# Side-chain changes in a minibinder against a Deinococcus HigB toxin

The target was a type II toxin-antitoxin system HigB family toxin from Deinococcus.

Target sequence: MMTICHHVCMPMNVIAWKKLKTFADRYPDALEPLDHWYKLARKANYTSFADVKEDFGSADWVGGYIVFNIGGNKYRLIVFPNFEGKRLLVEAIFTHKEYDAWKP

Starting binder sequence: VNPFKYLRRWQQRQSARDARRAFRAALEFVRSSARASGHDYSGYLREIQRVGRQIERVIRRGLRSRRGRAEFRRLAQRLMTIAMDFYQVIDNQ

All structures and binding effects described here were predicted by computation; none was measured in the laboratory.

## The aromatic residues at binder positions 87 and 4

The first mutant changed Y to Q at position 87 and was predicted to bind more weakly than the starting design, which served as the baseline. The tyrosine, on the binder's fourth helix, had rested against the target's I15, A16 and L89 and hydrogen-bonded to its K19. With glutamine, the complex could not be modelled reliably. Glutamine can also form hydrogen bonds, but it probably made a poor cover for those three nonpolar residues.

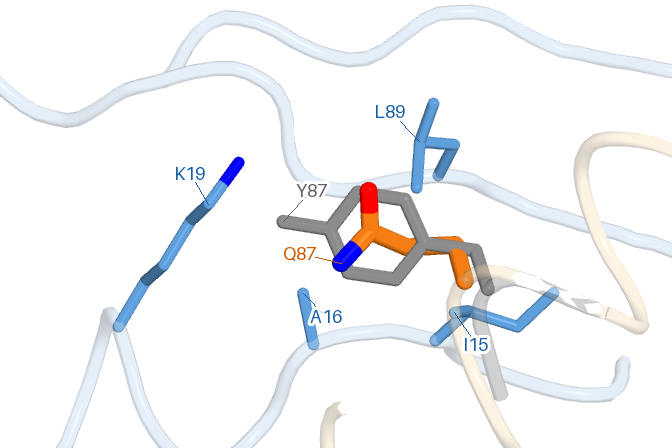
Y to Q at position 87 beside target I15, A16, K19 and L89, with the old side chain in gray, the new one in orange and the target's residues in blue. Throughout, dashed lines are the polar contacts of just the one model drawn; the discussion ignores those that don't recur across predictions.

Changing F to Y at position 4, on the first helix, was predicted to be neutral. Both rings lay against the target's F80 and L89, and the added hydroxyl brought no new contact. The baseline kept its phenylalanine.

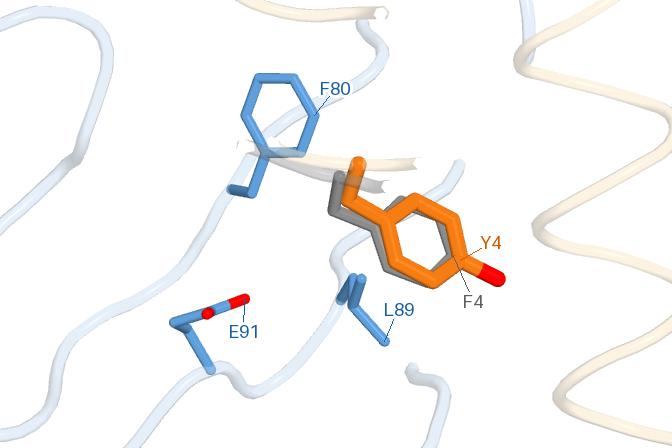
F to Y at position 4, with target F80, L89 and E91.

With Y changed to R at position 87, predicted binding was much weaker. No dependable placement emerged to replace the tyrosine's contacts. Arginine would have brought a positive charge to a nonpolar patch bordered by the target's K19, which may be why it fared worse than glutamine.

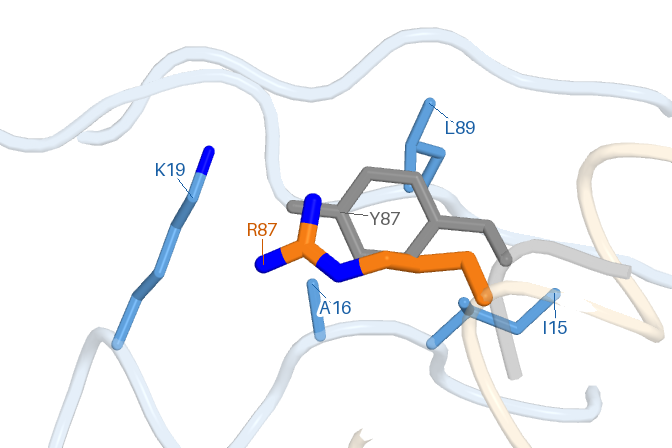
Y to R at position 87, with target I15, A16, K19 and L89.

The change from Y to F at position 87 left predicted affinity about the same. Phenylalanine retained the contacts with target I15, A16 and L89 and gave up only the hydrogen bond to K19. This suggested that the ring did the useful work and the hydroxyl was dispensable. Tyrosine stayed in the baseline.

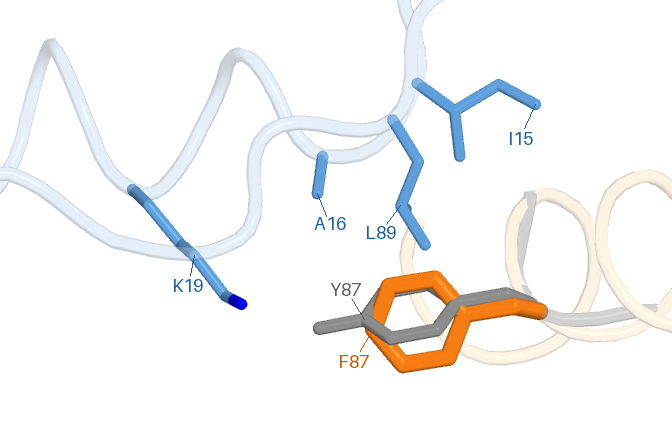
Y to F at position 87, with target I15, A16, K19 and L89.

## Polar contacts along the fourth helix

The mutant with D changed to N at position 91 was predicted to bind much more weakly. The aspartate had made a backbone hydrogen bond to the target's K18, whereas the mutant gave no trustworthy model. That contact does not explain the loss, since asparagine has the same backbone. Possibly the negative charge had been helpful near the target's K18 and K19.

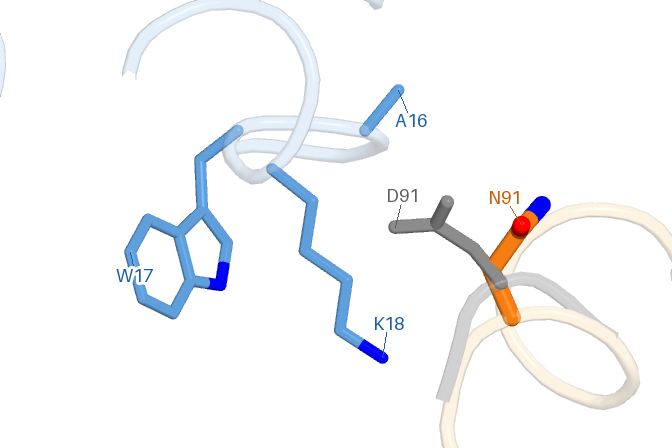
D to N at position 91, with target A16, W17 and K18.

Changing Q to N at position 77 raised predicted affinity. Glutamine had simply leaned against the target's E84, while asparagine formed a hydrogen bond with it. Shortening the side chain by one methylene apparently put the amide at a better distance and left less flexibility to be lost on binding. This mutant became the baseline.

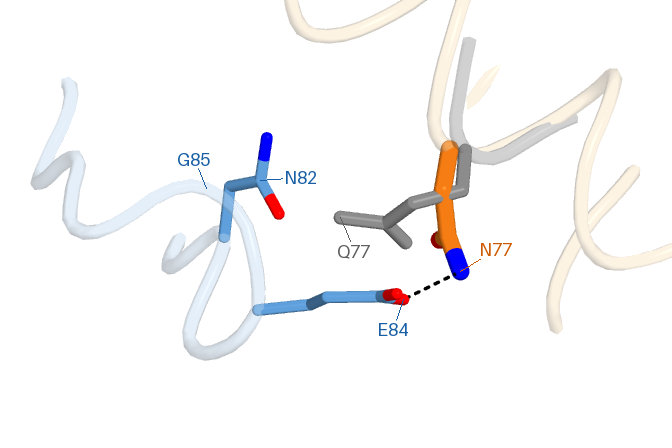
Q to N at position 77, with target N82, E84 and G85.

A change from D to E at position 85 was predicted to be strongly deleterious. The aspartate had formed a salt bridge with the target's R87, and with glutamate the binder's placement became uncertain. Because the charge was unchanged, the likely problem was reach: an extra methylene can carry a carboxylate past its best position against an arginine.

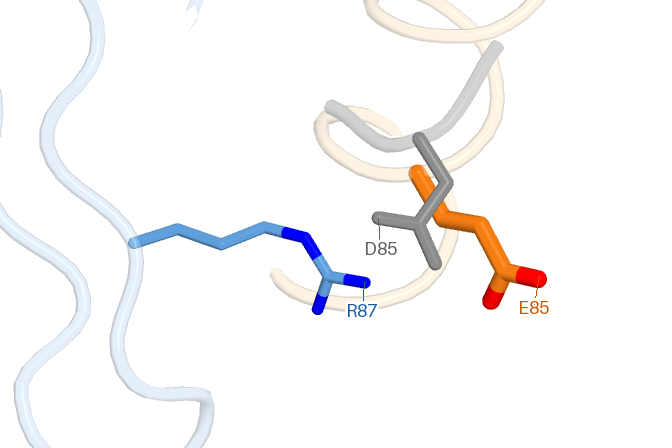
D to E at position 85, with target R87.

## The surface around target F80

When M was changed to T at position 80, predicted binding was much stronger. Threonine touched the same target residues as methionine, F80 and N82, and the new contacts appeared elsewhere. The binder's L7 and Q11, on the first helix, now reached the target's F80, and its N77 gained a backbone hydrogen bond to the target's N82. The shorter side chain plausibly let both helices settle closer to this surface. The mutant, carrying both N77 and T80, became the baseline.

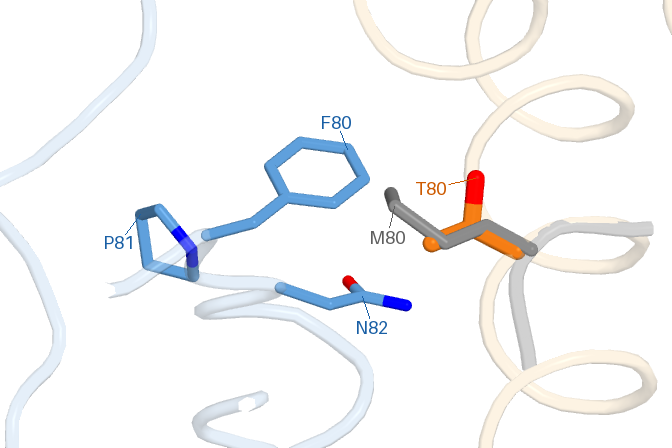
M to T at position 80, with target F80, P81 and N82.

## Positions away from the target

Changing I to V at position 82 was predicted to be neutral. Although this position lay on the fourth helix, neither side chain made lasting contact with the target, and the binder seemed to tolerate losing a methyl group there. The change was not kept.

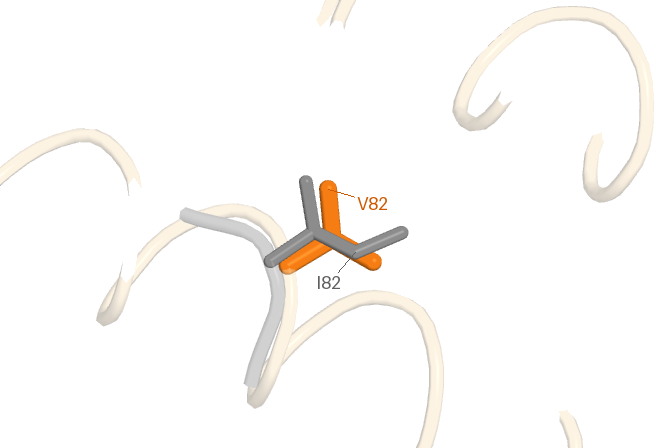
I to V at position 82, with no target residue near enough to be drawn.

Predicted affinity was also essentially unchanged when H became R at position 39. This loop residue had no consistent target partner before or after, so the added length and charge had nothing obvious to act on. Histidine remained.

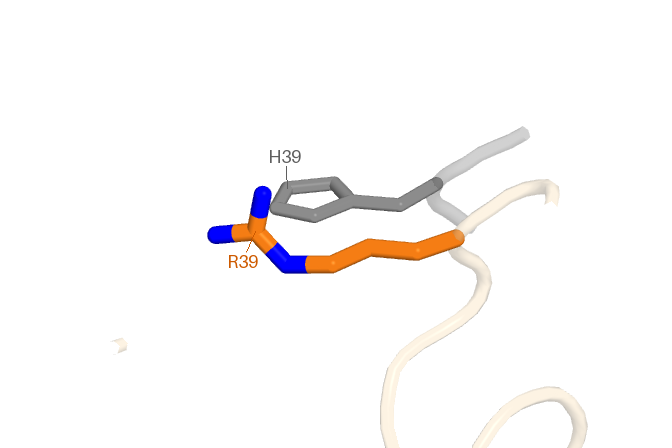
H to R at position 39, with no target residue near enough to be drawn.

## The fourth helix against the target's strands and E84

The mutant with Q changed to A at position 88 was predicted to bind about as tightly as the baseline. Glutamine had hydrogen-bonded to the target's N13 and lain against its I15, while alanine only grazed I15. Those contacts seemed to be worth little, perhaps because water can satisfy such amides about equally well. The baseline retained glutamine.

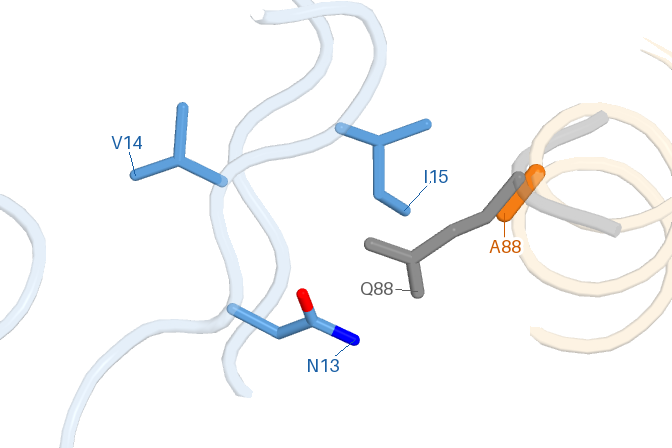
Q to A at position 88, with target N13, V14 and I15.

Reverting N to Q at position 77 lowered predicted affinity. Glutamine still touched the target's E84, but the hydrogen bond to that residue and the backbone hydrogen bond to target N82 both disappeared. The shorter amide was therefore favored with either methionine or threonine at binder position 80, and it stayed.

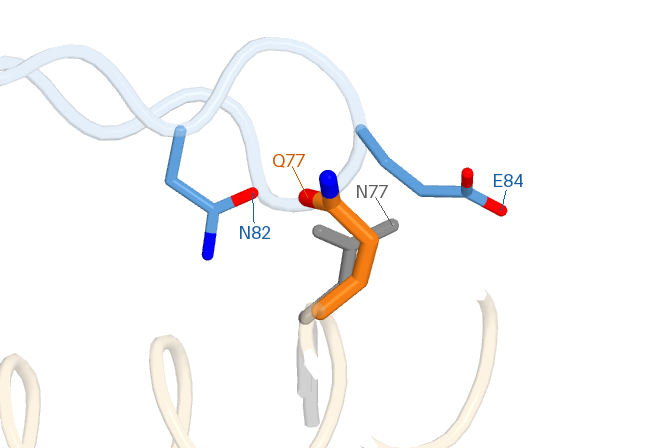
N to Q at position 77, with target N82 and E84.

With M changed to Q at position 84, predicted binding was far weaker. Methionine had nestled among the target's I15, F80, N82, R87 and L89. Glutamine hydrogen-bonded to N82 but otherwise touched only L89, and the binder's N77 lost its backbone bond to target N82. The two side chains are similar in length, so the result pointed to a need for nonpolar filling that a hydrogen bond could not replace.

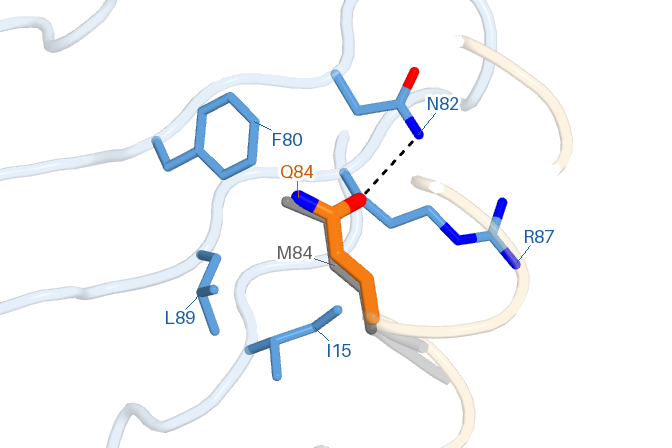
M to Q at position 84, with target I15, F80, N82, R87 and L89.

## The first helix against target Y65, F80 and L89

Changing R to L at position 8 was predicted to be deleterious. In the baseline, arginine lay along the target's G64, Y65 and F80 and hydrogen-bonded to Y65 and the backbone of G63. Leucine kept the surface contacts but could make neither bond. The binder also lost the contact from its L7 to target F80 and the backbone bond from its N77 to target N82, though its N2 gained a hydrogen bond to target E91. Arginine's polar tip probably helped hold the helix in place.

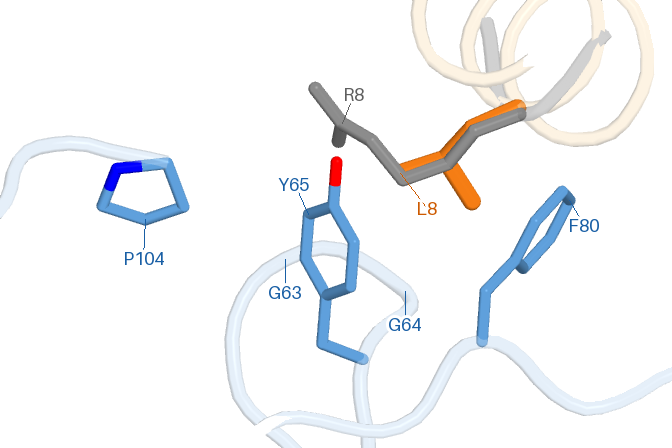
R to L at position 8, with target G63, G64, Y65, F80 and P104.

The mutant with F changed to L at position 4 was predicted to bind much more weakly. Leucine still met the target's F80 and L89, but the binder's L7 and Q11 lost touch with target F80, and its M84 with target I15. Being hydrophobic was apparently not enough. The broad, flat ring shared by phenylalanine and tyrosine may have set how both helices sat on the target.

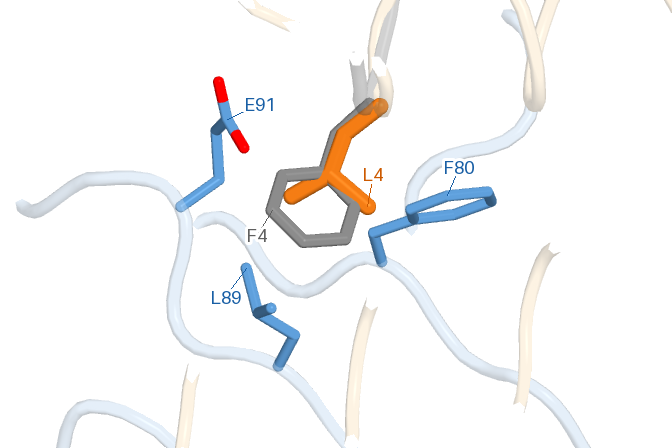
F to L at position 4, with target F80, L89 and E91.

## The surface around target R87 and L89

Predicted affinity was far lower when M was changed to Y at position 84. Methionine's close fit among the target's I15, F80, N82, R87 and L89 gave way to a complex that could not be placed with any certainty. A rigid, bulky ring probably did not fit there. Together with the glutamine result, this suggested that the site needed both a slim shape and nonpolar character.

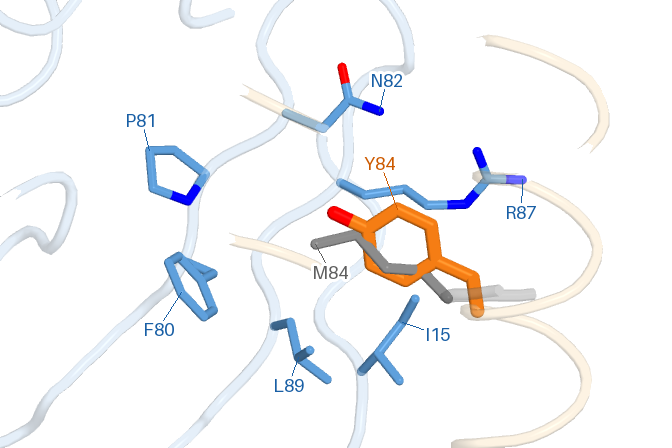
M to Y at position 84, with target I15, F80, P81, N82, R87 and L89.

The change from D to E at position 85, now made with threonine at position 80, again gave weaker predicted binding, though by less than before. This time the model showed glutamate just brushing the target's R87, with the salt bridge gone. The binder's T81 lost its nonpolar contact with that arginine, and its N77 lost the backbone bond to target N82. A new hydrogen bond from binder N2 to target E91 did not compensate. This supported the idea that the acid's length mattered.

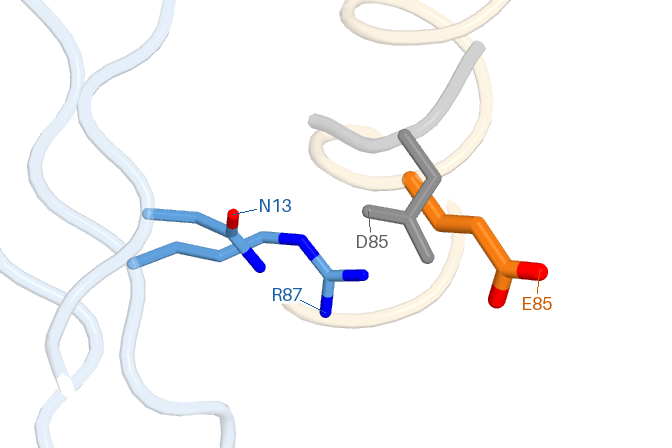
D to E at position 85, with target N13 and R87.

Changing Y to D at position 87 was predicted to be strongly deleterious. In this baseline the tyrosine rested on the target's A16 and L89. Aspartate made only glancing contact with those residues and I15, and the binder's T81 no longer lay against target R87. Since neutral, positive and negative polar replacements had all lowered predicted affinity, while phenylalanine had not, the common cause was most likely the missing ring.

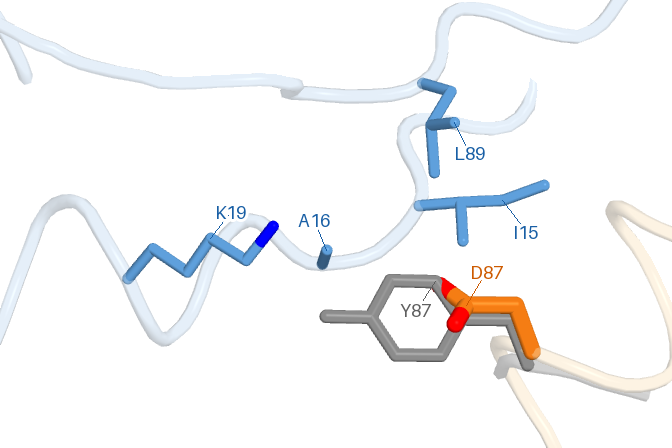
Y to D at position 87, with target I15, A16, K19 and L89.

With F changed to H at position 4, predicted binding was much weaker. Histidine kept the contacts with target F80 and L89, while the binder's M84 lost its contact with target I15. That small difference does not fully explain so large an effect. Histidine is aromatic, but its ring is smaller and more polar than that of phenylalanine or tyrosine, and it probably suited this hydrophobic pair less well.

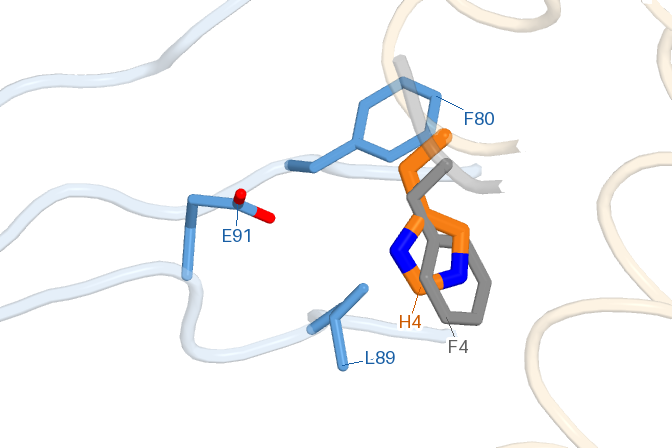
F to H at position 4, with target F80, L89 and E91.

## What this target wants from a binder

The best design carried two changes, Q to N at position 77 and M to T at position 80. It was predicted to bind much more tightly than the starting design, and its interface was modelled with confidence.

Final binder sequence: VNPFKYLRRWQQRQSARDARRAFRAALEFVRSSARASGHDYSGYLREIQRVGRQIERVIRRGLRSRRGRAEFRRLANRLTTIAMDFYQVIDNQ

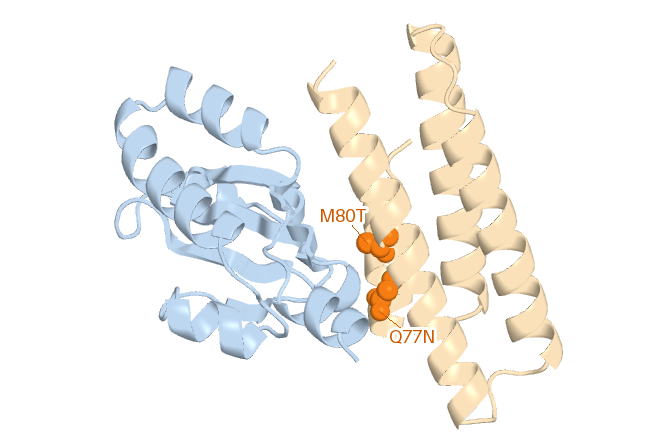
The whole final complex, with the target in pale blue, the binder in pale orange and the side chains that differ from the start as orange spheres.

The predictions favored a binder that covered the target's I15, A16, F80 and L89 with well-fitted nonpolar side chains. That meant a six-membered aromatic ring, F or Y, at binder positions 4 and 87, and a slim, flexible methionine at 84. At position 80 the compact threonine was preferred to methionine, apparently because it let the binder's L7 and Q11 join in against target F80.

Around that core, the predictions favored particular polar residues: arginine at binder position 8 for the target's G63 and Y65, asparagine at 77 for its N82 and E84, aspartate at 85 for its R87, and aspartate at 91 near its K18. The binder's T81 also hydrogen-bonded to target N82 but was never varied. Positions 39, 82 and 88 each tolerated the one change tried.

The changes to avoid, on these predictions, were leucine or histidine at binder position 4, loss of the arginine at 8, a polar or bulky residue at 84, a polar replacement for the ring at 87, and removal of the charge at 91. At 77 and 85, even one extra methylene lowered predicted affinity, so the length of a polar side chain needed as much care as its chemistry.